Interviewer: How does a small protein grip a surface where greasy side chains lie among positive charges and exposed backbone? The target is a glycosyl transferase from Alphaproteobacteria: MTVAVIIASLGRPQTLLELVEDLGRQTRPADRIILSVTDSADLPEGIENLAGVEVVFGPKGLCAQRNTALDLLGEGHELIMFLDDDYVPSRFTVERAVRLMTDHPEIAGATGHLLLDGIGGAGISIAEARQALAEYDSGGVPPLIPYRDLAGLYGCNMIFRTRCIAGLRFDERLVLYGWQEDFDFASRAAERGRIVKTFSFAGVHRGIKSGRVSGFRFGYSQVANPLYLARKGTMTPRDAARLAMRNFFANHARAFRPEPWVDRAGRLRGNWFALLDLMTGRISPERILRLSPPPGRSQQKRRANRRES

The starting design is a 74-residue minibinder: MKELIEFMKKNFKKAFEAGGLYYAEDDKFEMAVYENENGKIVIFIDSADDLFSEVPISLVVSKEDFKKLVKILS

Co-folded model of the target and the binder:
């Protein structure tokens, strides 16, 4: 079966290069690698000289950028794999993902195992990620392991059967970083086959904390996006409530002693602003396009470092 | 390894052994254990919850070192 890889990236050219390098070291290379970006400044120098790498430009936003790449590919490949630009594959990732989908025609989409996930910490360096993978890879080709059904997928590494996502697009109302875009897309794909978690292919999610996401915006999304998905019908009301409430309470519990890599105060304010919008009927995922972060305590430096032009 | 599958069946909702792979899951966690081509034990543990990103656990350890650890913790 043929596989195309889609990577959306914004403002992380070195991180993007590191993933593309490791995709060049696969035991089974991807048939095409599509880099979906908004500006040439998002690309590392010389990236277009790499074999099998193609670049597409389009509107900003995780969902919009993935959709631009889907439109380019059409149905030309039997499998489509979405990787975040801060994912680091095992040498066997593509081989094992393709093998899983080949041996299990009932699967519409799958998420692999993360040996390390930097989302819960300060982030993982490329050297640390590659070292962990070198130890894992030295053990040979991993066995095929049974899969477990999921309600949604984790978008840092997802593989889909192209015919099972024919006519589906990421919901572009989930703007910018598009929190829970993976759950929404995978839930719709689940009408056409099983969506699953597997240990059969693995990698590392570096969880790079670039500071691109305002805590205020993200906190708003933590309430607005699950509610939107519940109303749309791609997330159950129970799951939406569980997700929003856990994040809401975590922000309150951690506001007193926040992690250095998380703007808990901003997220808390975003949570409450979303609840205000709910009460006034104004809540929506795209509301964050018009939200500004609250002024910092060091206003002089931040005012001098003005709106990026 | 017979003791491993017996432990898994006793403590998880679903457990099985197939071809050297040991798998178990319940409402909270899933686990896979196998021996790799270097003779080391591979242990994966991840959350069984679809919504919450838990930090997954992955170990690749020699049988000798694993026996020592178990002895120390007992």
């Amino acid at each position: 079966m043929t596989v195309a890889v889609i990577i959306a990236s914004l403002g992380r050219p070195q991180t993007l290069l590191e993933l593309v390098e490791d995709l060049g070291r696969q035991t089974r290379p991807a048939d095409r690698i599509i880099l979906s970006v908004t500006d040439s400044a998002d690309l590392p120098e010389g990236i277009e000289n790499l074999a099998g790498v193609e670049v597409v430009f389009g509107p900003k936003g995780l969902c919009a950028q993935r959709n631009t790449a889907l439109d380019l590919l059409g149905e030309g490949h039997e499998l489509i794999m979405f990787l975040d630009d801060d994912y680091v594959p095992s040498r066997f990732t593509v081989e094992r993902a393709v093998r899983l989908m080949t041996d299990h025609p009932e699967i519409a989409g799958a998420t692999g195992h993360l040996l390390l996930d930097g989302i819960g910490g300060a982030g993982i360096s490329i050297a640390e990620a590659r070292q962990a993978l070198a130890e894992y890879d030295s053990g040979g080709v991993p066995p095929l392991i049974p899969y477990r059904d999921l309600a949604g997928l984790y978008g840092c590494n997802m593989i889909f059967r192209t015919r099972c996502i024919a006519g589906l697009r990421f919901d572009e109302r989930l703007v910018l970083y598009g929190w829970q875009e993976d759950f929404d897309f995978a839930s719709r794909a689940a009408e056409r086959g099983r969506i699953v978690k597997t240990f059969s292919f693995a990698g590392v999610h570096r969880g790079i904390k670039s500071g691109r996401v305002s805590g205020f915006r993200f906190g708003y999304s933590q309430v607005a996006n699950p509610l939107y998905l519940a109303r749309k019908g791609t997330m159950t009301p129970r799951d939406a409530a569980r997700l929003a409430m856990r994040n809401f309470f975590a922000n309150h519990a951690r506001a007193f002693r926040p992690e250095p890599w998380v703007d808990r105060a901003g997220r808390l304010r975003g949570n409450w602003f979303a609840l205000l919008d709910l009460m006034t009927g104004r809540i929506s995922p795209e509301r964050i396009l018009r939200l500004s972060p609250p002024p910092g305590r060091s206003q002089q430096k931040r005012r001098a470092n003005r709106r990026e032009s | 390894m017979k003791e491993l599958i017996e432990f898994m069946k006793k403590n998880f909702k679903k457990a099985f052994e197939a071809g050297g792979l040991y798998y178990a899951e319940d409402d909270k966690f899933e686990m896979a254990v196998y021996e790799n081509e270097n003779g080391k034990i591979v242990i994966f543990i991840d959350s069984a919850d679809d919504l919450f990103s838990e930090v997954p656990i992955s170990l690749v350890v020699s049988k000798e070192d694993f026996k020592k650890l178990v002895k120390i913790l007992s």

Designer: It has to cover nonpolar patches without leaving polar groups stranded. All structures and binding outcomes here are a model's in silico predictions about the interface, not measurements.

Interviewer: What does the binder mutation N38R do?

Designer: N38, in a loop, hydrogen-bonds to the backbone of target S138. The mutant scores about level with the start, which remains the running best. Arginine bonds to target S138 and rests against it and G139, apparently an even trade.

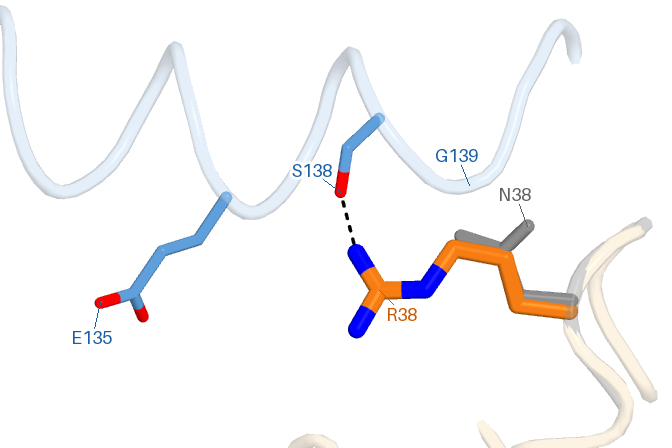
N38R, with the old side chain gray, the new one orange and target E135, S138 and G139 blue. The close-ups each come from a single predicted structure, whose polar contacts are dashed; only those that persist from model to model count as bonds in the text.

Interviewer: And D46F?

Designer: D46, on the third strand, forms a salt bridge with target K197 and touches target F199. Predicted affinity decreases sharply. No reliable pose emerges; lost charge pairing and added bulk are both plausible causes.

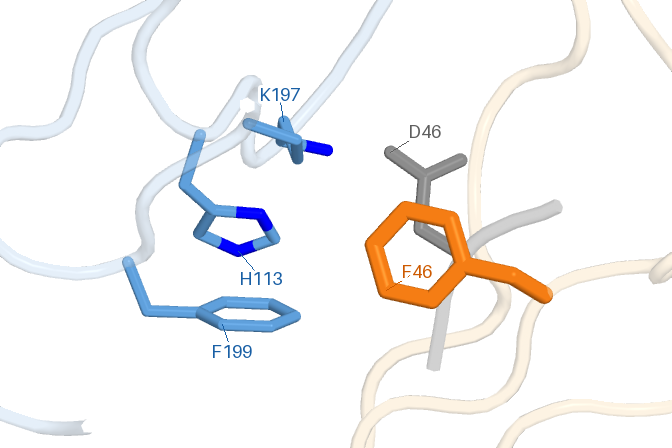
D46F beside target H113, K197 and F199.

Interviewer: What about N36Y?

Designer: N36, on the second strand, lies against target G139. The mutant underperforms in silico. Tyrosine adds packing and a backbone hydrogen bond with target Y136, but binder D46 loses target F199, and binder S58 loses target H113 and L115. The ring may nudge the sheet out of place.

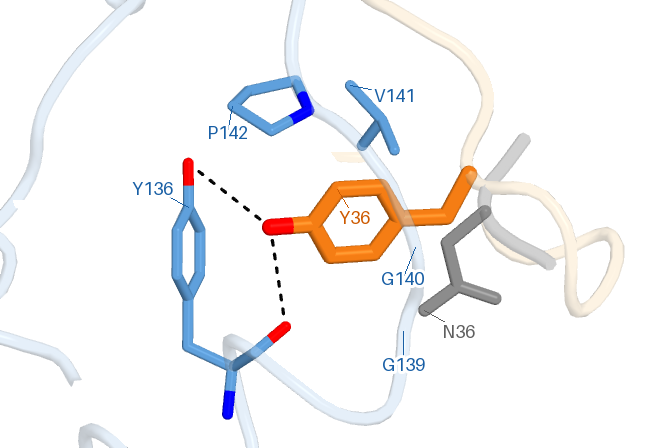
N36Y near target Y136, G139 and P142.

Interviewer: How does L21F+F44T+A48Y+F52Y fare?

Designer: Strand residue F44 sits against target H113, L115, Y136 and F199. In the binder's loops, L21 touches target I145 and P146, A48's backbone bonds to target R148, and F52 meets target R242, L243 and R246. The combination scores far below the start, with no dependable pose. Shrinking F44 while enlarging the others may spoil the fit, but no single mutation can be blamed.

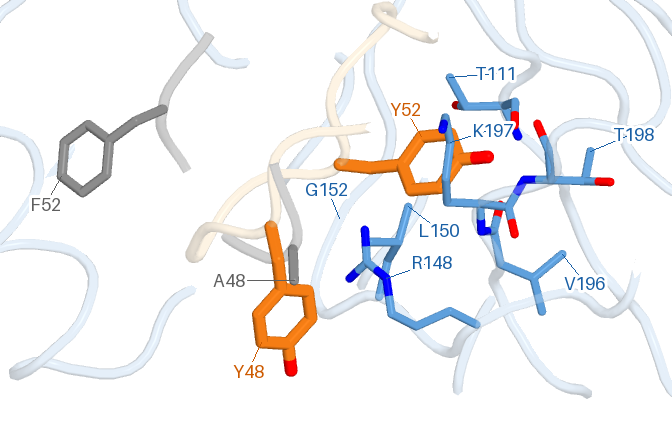
F52Y and A48Y laid onto the earlier pose, with target R148, L150 and K197.

Interviewer: What happens with D46V?

Designer: This also replaces the aspartate beside target K197 and F199, and is computed to be strongly unfavorable. The binder's placement is uncertain. Since a compact nonpolar residue suffers as a large one does, the missing carboxylate is a likelier cause than bulk.

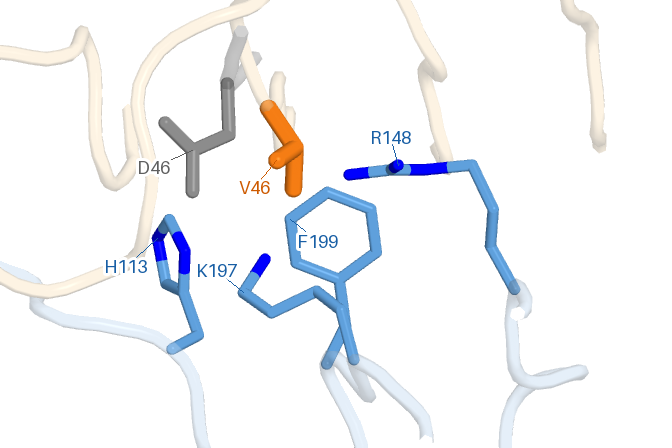
D46V laid onto the earlier pose, near target H113, K197 and F199.

Interviewer: And F16T+F44Y+D46G+S58Q?

Designer: Helix residue F16 touches target P146, F44 and D46 share target F199, and S58, on the fourth strand, meets target H113 and L115. The mutant underperforms heavily in silico. The pose shifts: Y44 hydrogen-bonds to target K197, T16 and G46 make no lasting contact, and Q58 only grazes target H113 and Y136. Losing D46's salt bridge probably contributes.

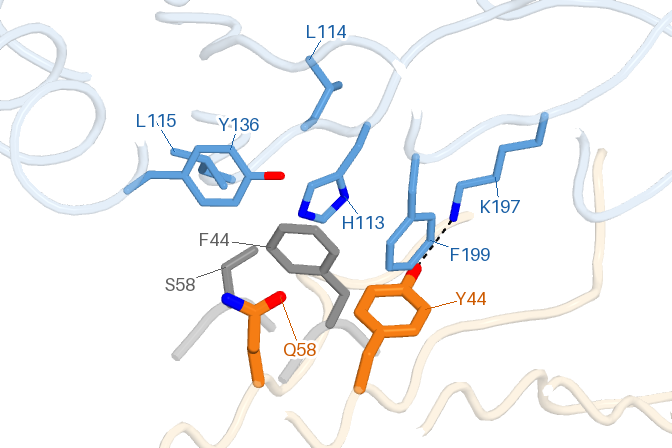
F44Y and S58Q among target H113, Y136, K197 and F199.

Interviewer: What does L51K do?

Designer: Loop residue L51 nestles among target F183, D239, R242 and L243. Predicted affinity decreases steeply, and no convincing complex is found. Lysine probably pays to bring its charge into a partly greasy pocket near target R242.

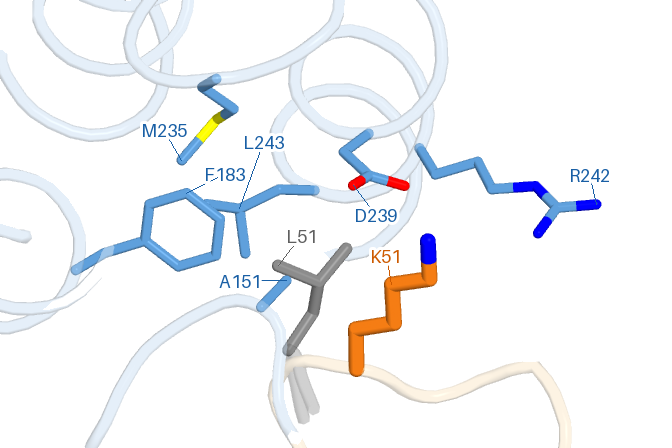
L51K with target F183, D239, R242 and L243.

Interviewer: And A32K?

Designer: A32, on the second strand, faces target F199. This mutant scores far below the start. There is no trustworthy pose to inspect, but a long, charged chain probably cannot fit where the methyl group sits.

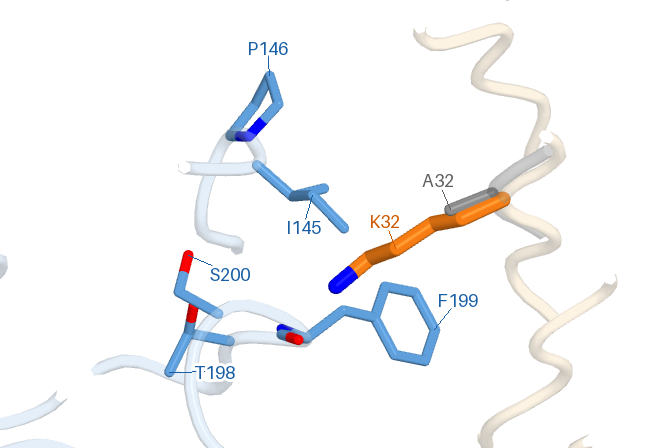
A32K laid onto the earlier pose, near target I145 and F199.

Interviewer: What about L21I?

Designer: L21 leans from its loop onto target I145 and P146. The mutant outperforms the start in silico and becomes the running best. Isoleucine keeps target I145 and trades P146 for P143, so branching nearer the backbone may suit this nonpolar stretch.

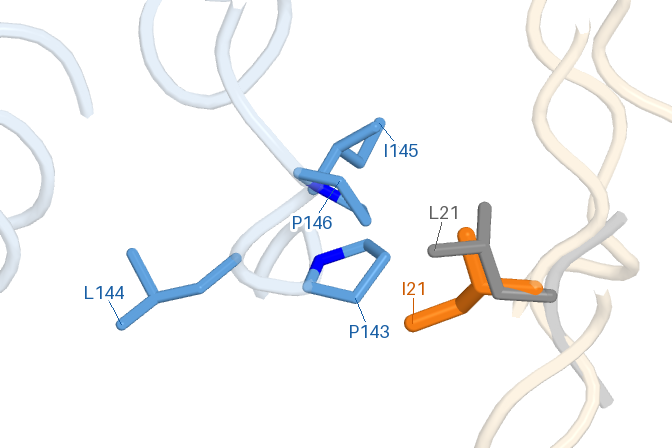
L21I beside target P143, I145 and P146.

Interviewer: How does adding D50E+L51F+S53P+P56N turn out?

Designer: In the loop, D50 pairs with target R148 and meets L150 and A151, L51 touches target F183, D239 and R242, and S53 has no stable partner. P56, on the fourth strand, touches target L114 and D117. Predicted affinity increases, and all four carry forward. E50 gives up the salt bridge but bonds to the backbone of target A151 and G152, F51 fits among target F183, M235, D239 and L243, and N56 bonds to the backbone of target L114. P53 stays free. Fuller pocket filling may help, though the credit cannot be divided.

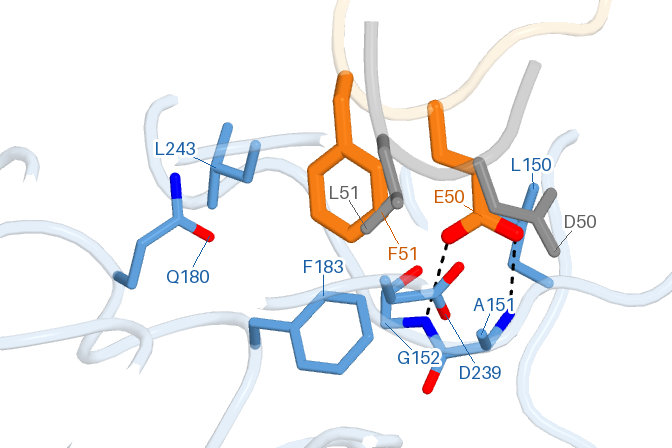
L51F and D50E with target A151, G152, F183 and L243.

Interviewer: And F16L?

Designer: F16 reaches from the helix to target P146. The mutation is computed to be favorable and joins the running best. Leucine makes no steady target contact, while binder F51 picks up target R306; the contacts do not clearly explain the gain.

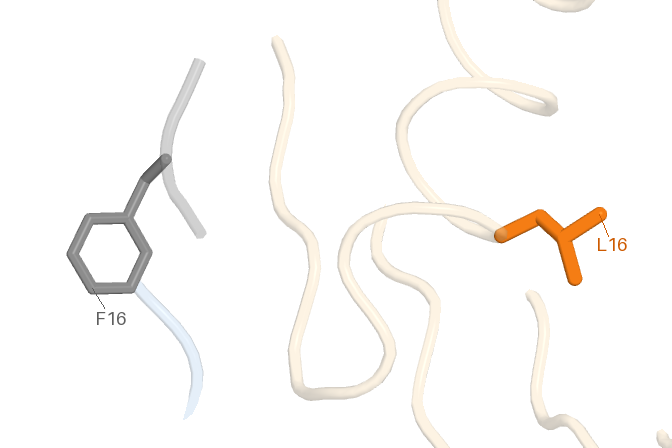
F16L, with the old binder laid onto the new pose.

Interviewer: What does F44M do?

Designer: F44 covers target H113, L115, Y136 and F199. Predicted affinity is essentially unchanged, so phenylalanine stays. Methionine keeps only target H113 and F199, while binder Y34 gains target P142. A flexible nonpolar chain seems sufficient here.

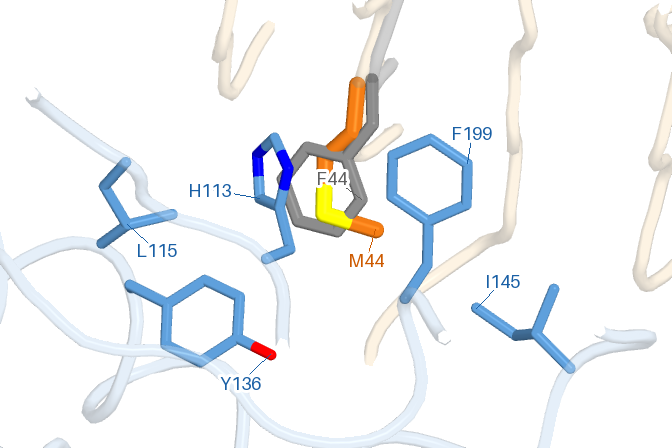
F44M among target H113, L115, Y136 and F199.

Interviewer: What about E30Q+D46R+E50D+F51R?

Designer: E30, on the second strand, pairs with target R148 and K197, and D46 shares that lysine. E50 holds backbone at target A151, G152 and R306, and F51 fills the pocket by target F183. The mutant scores far below the running best and has no credible pose. Removing acids and adding arginines near a positive surface probably causes repulsion.

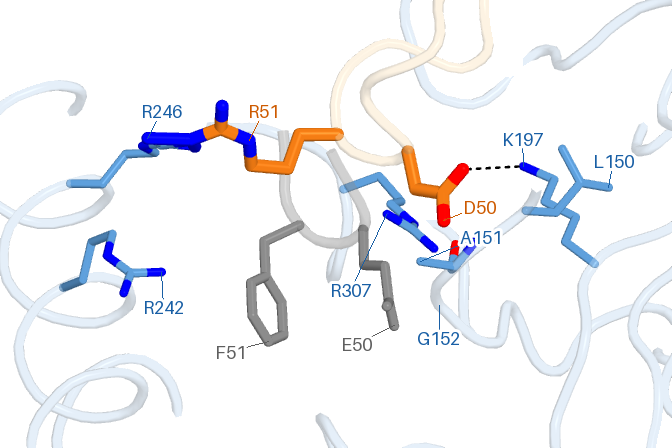
E50D and F51R with target A151, G152, R242 and R246.

Interviewer: And E30R+E37D+E50D+F52Y?

Designer: E30 and E50 have those same partners. Loop residue E37 bonds to the backbone of target G139 and V141, and F52 lies against target R242, L243, R246, N247 and S309. The set is computed to be highly unfavorable. R30 now sits near target K197 and D50 near target D239, both like-charge pairings. D37 loses target V141, and Y52 contacts target Y154, R246 and S309. Repulsion is a plausible cause, though it is not isolated.

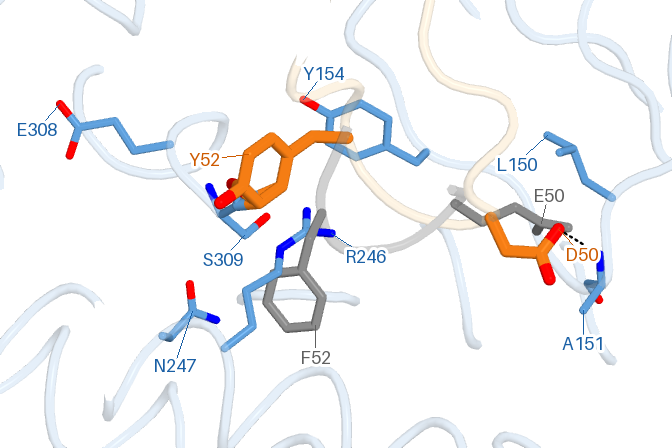
F52Y and E50D, with the old binder laid onto the new pose, near target A151, Y154 and R246.

Interviewer: What happens with E50P?

Designer: Besides its hydrogen bonds, E50 rests on target L150 and A151. The mutant performs about equally in silico, so glutamate stays. Proline exchanges those contacts for packing against target Y154, suggesting that the bonds are dispensable.

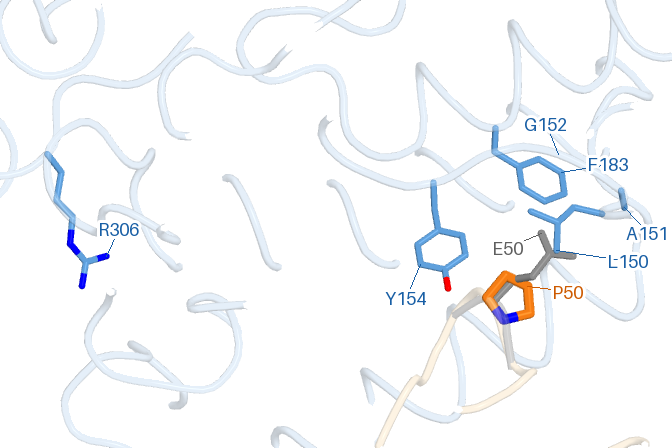
E50P near target L150, A151 and Y154.

Interviewer: Which design ranks highest overall?

Designer: The one carrying F16L+L21I+D50E+L51F+S53P+P56N, which scores far above the start and has a confidently predicted interface: MKELIEFMKKNFKKALEAGGIYYAEDDKFEMAVYENENGKIVIFIDSADEFFPEVNISLVVSKEDFKKLVKILS

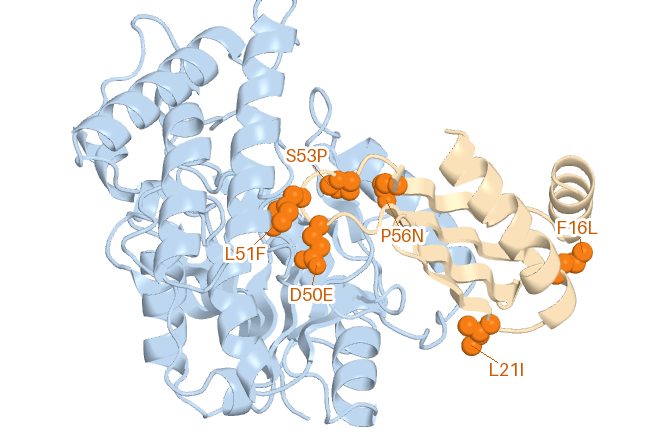
The final complex, with the target pale blue, the binder pale orange and side chains that differ from the start as orange spheres.

Interviewer: So what does this target want from a binder?

Designer: The predictions favor acids facing its positive charges, most clearly binder D46 against target K197. E30 joins that network, although it only changes alongside other residues. They also favor well-fitted nonpolar side chains: a small one at binder position 32 against target F199, isoleucine at 21 beside target P143 and I145, phenylalanine or methionine at 44, and a greasy residue at 51 by target F183. Leucine is preferred to phenylalanine at binder position 16 for unclear reasons, while 38 and 50 tolerate some change. The predictions argue against tyrosine at 36, lysine at 32 or 51, and giving up the aspartate at 46.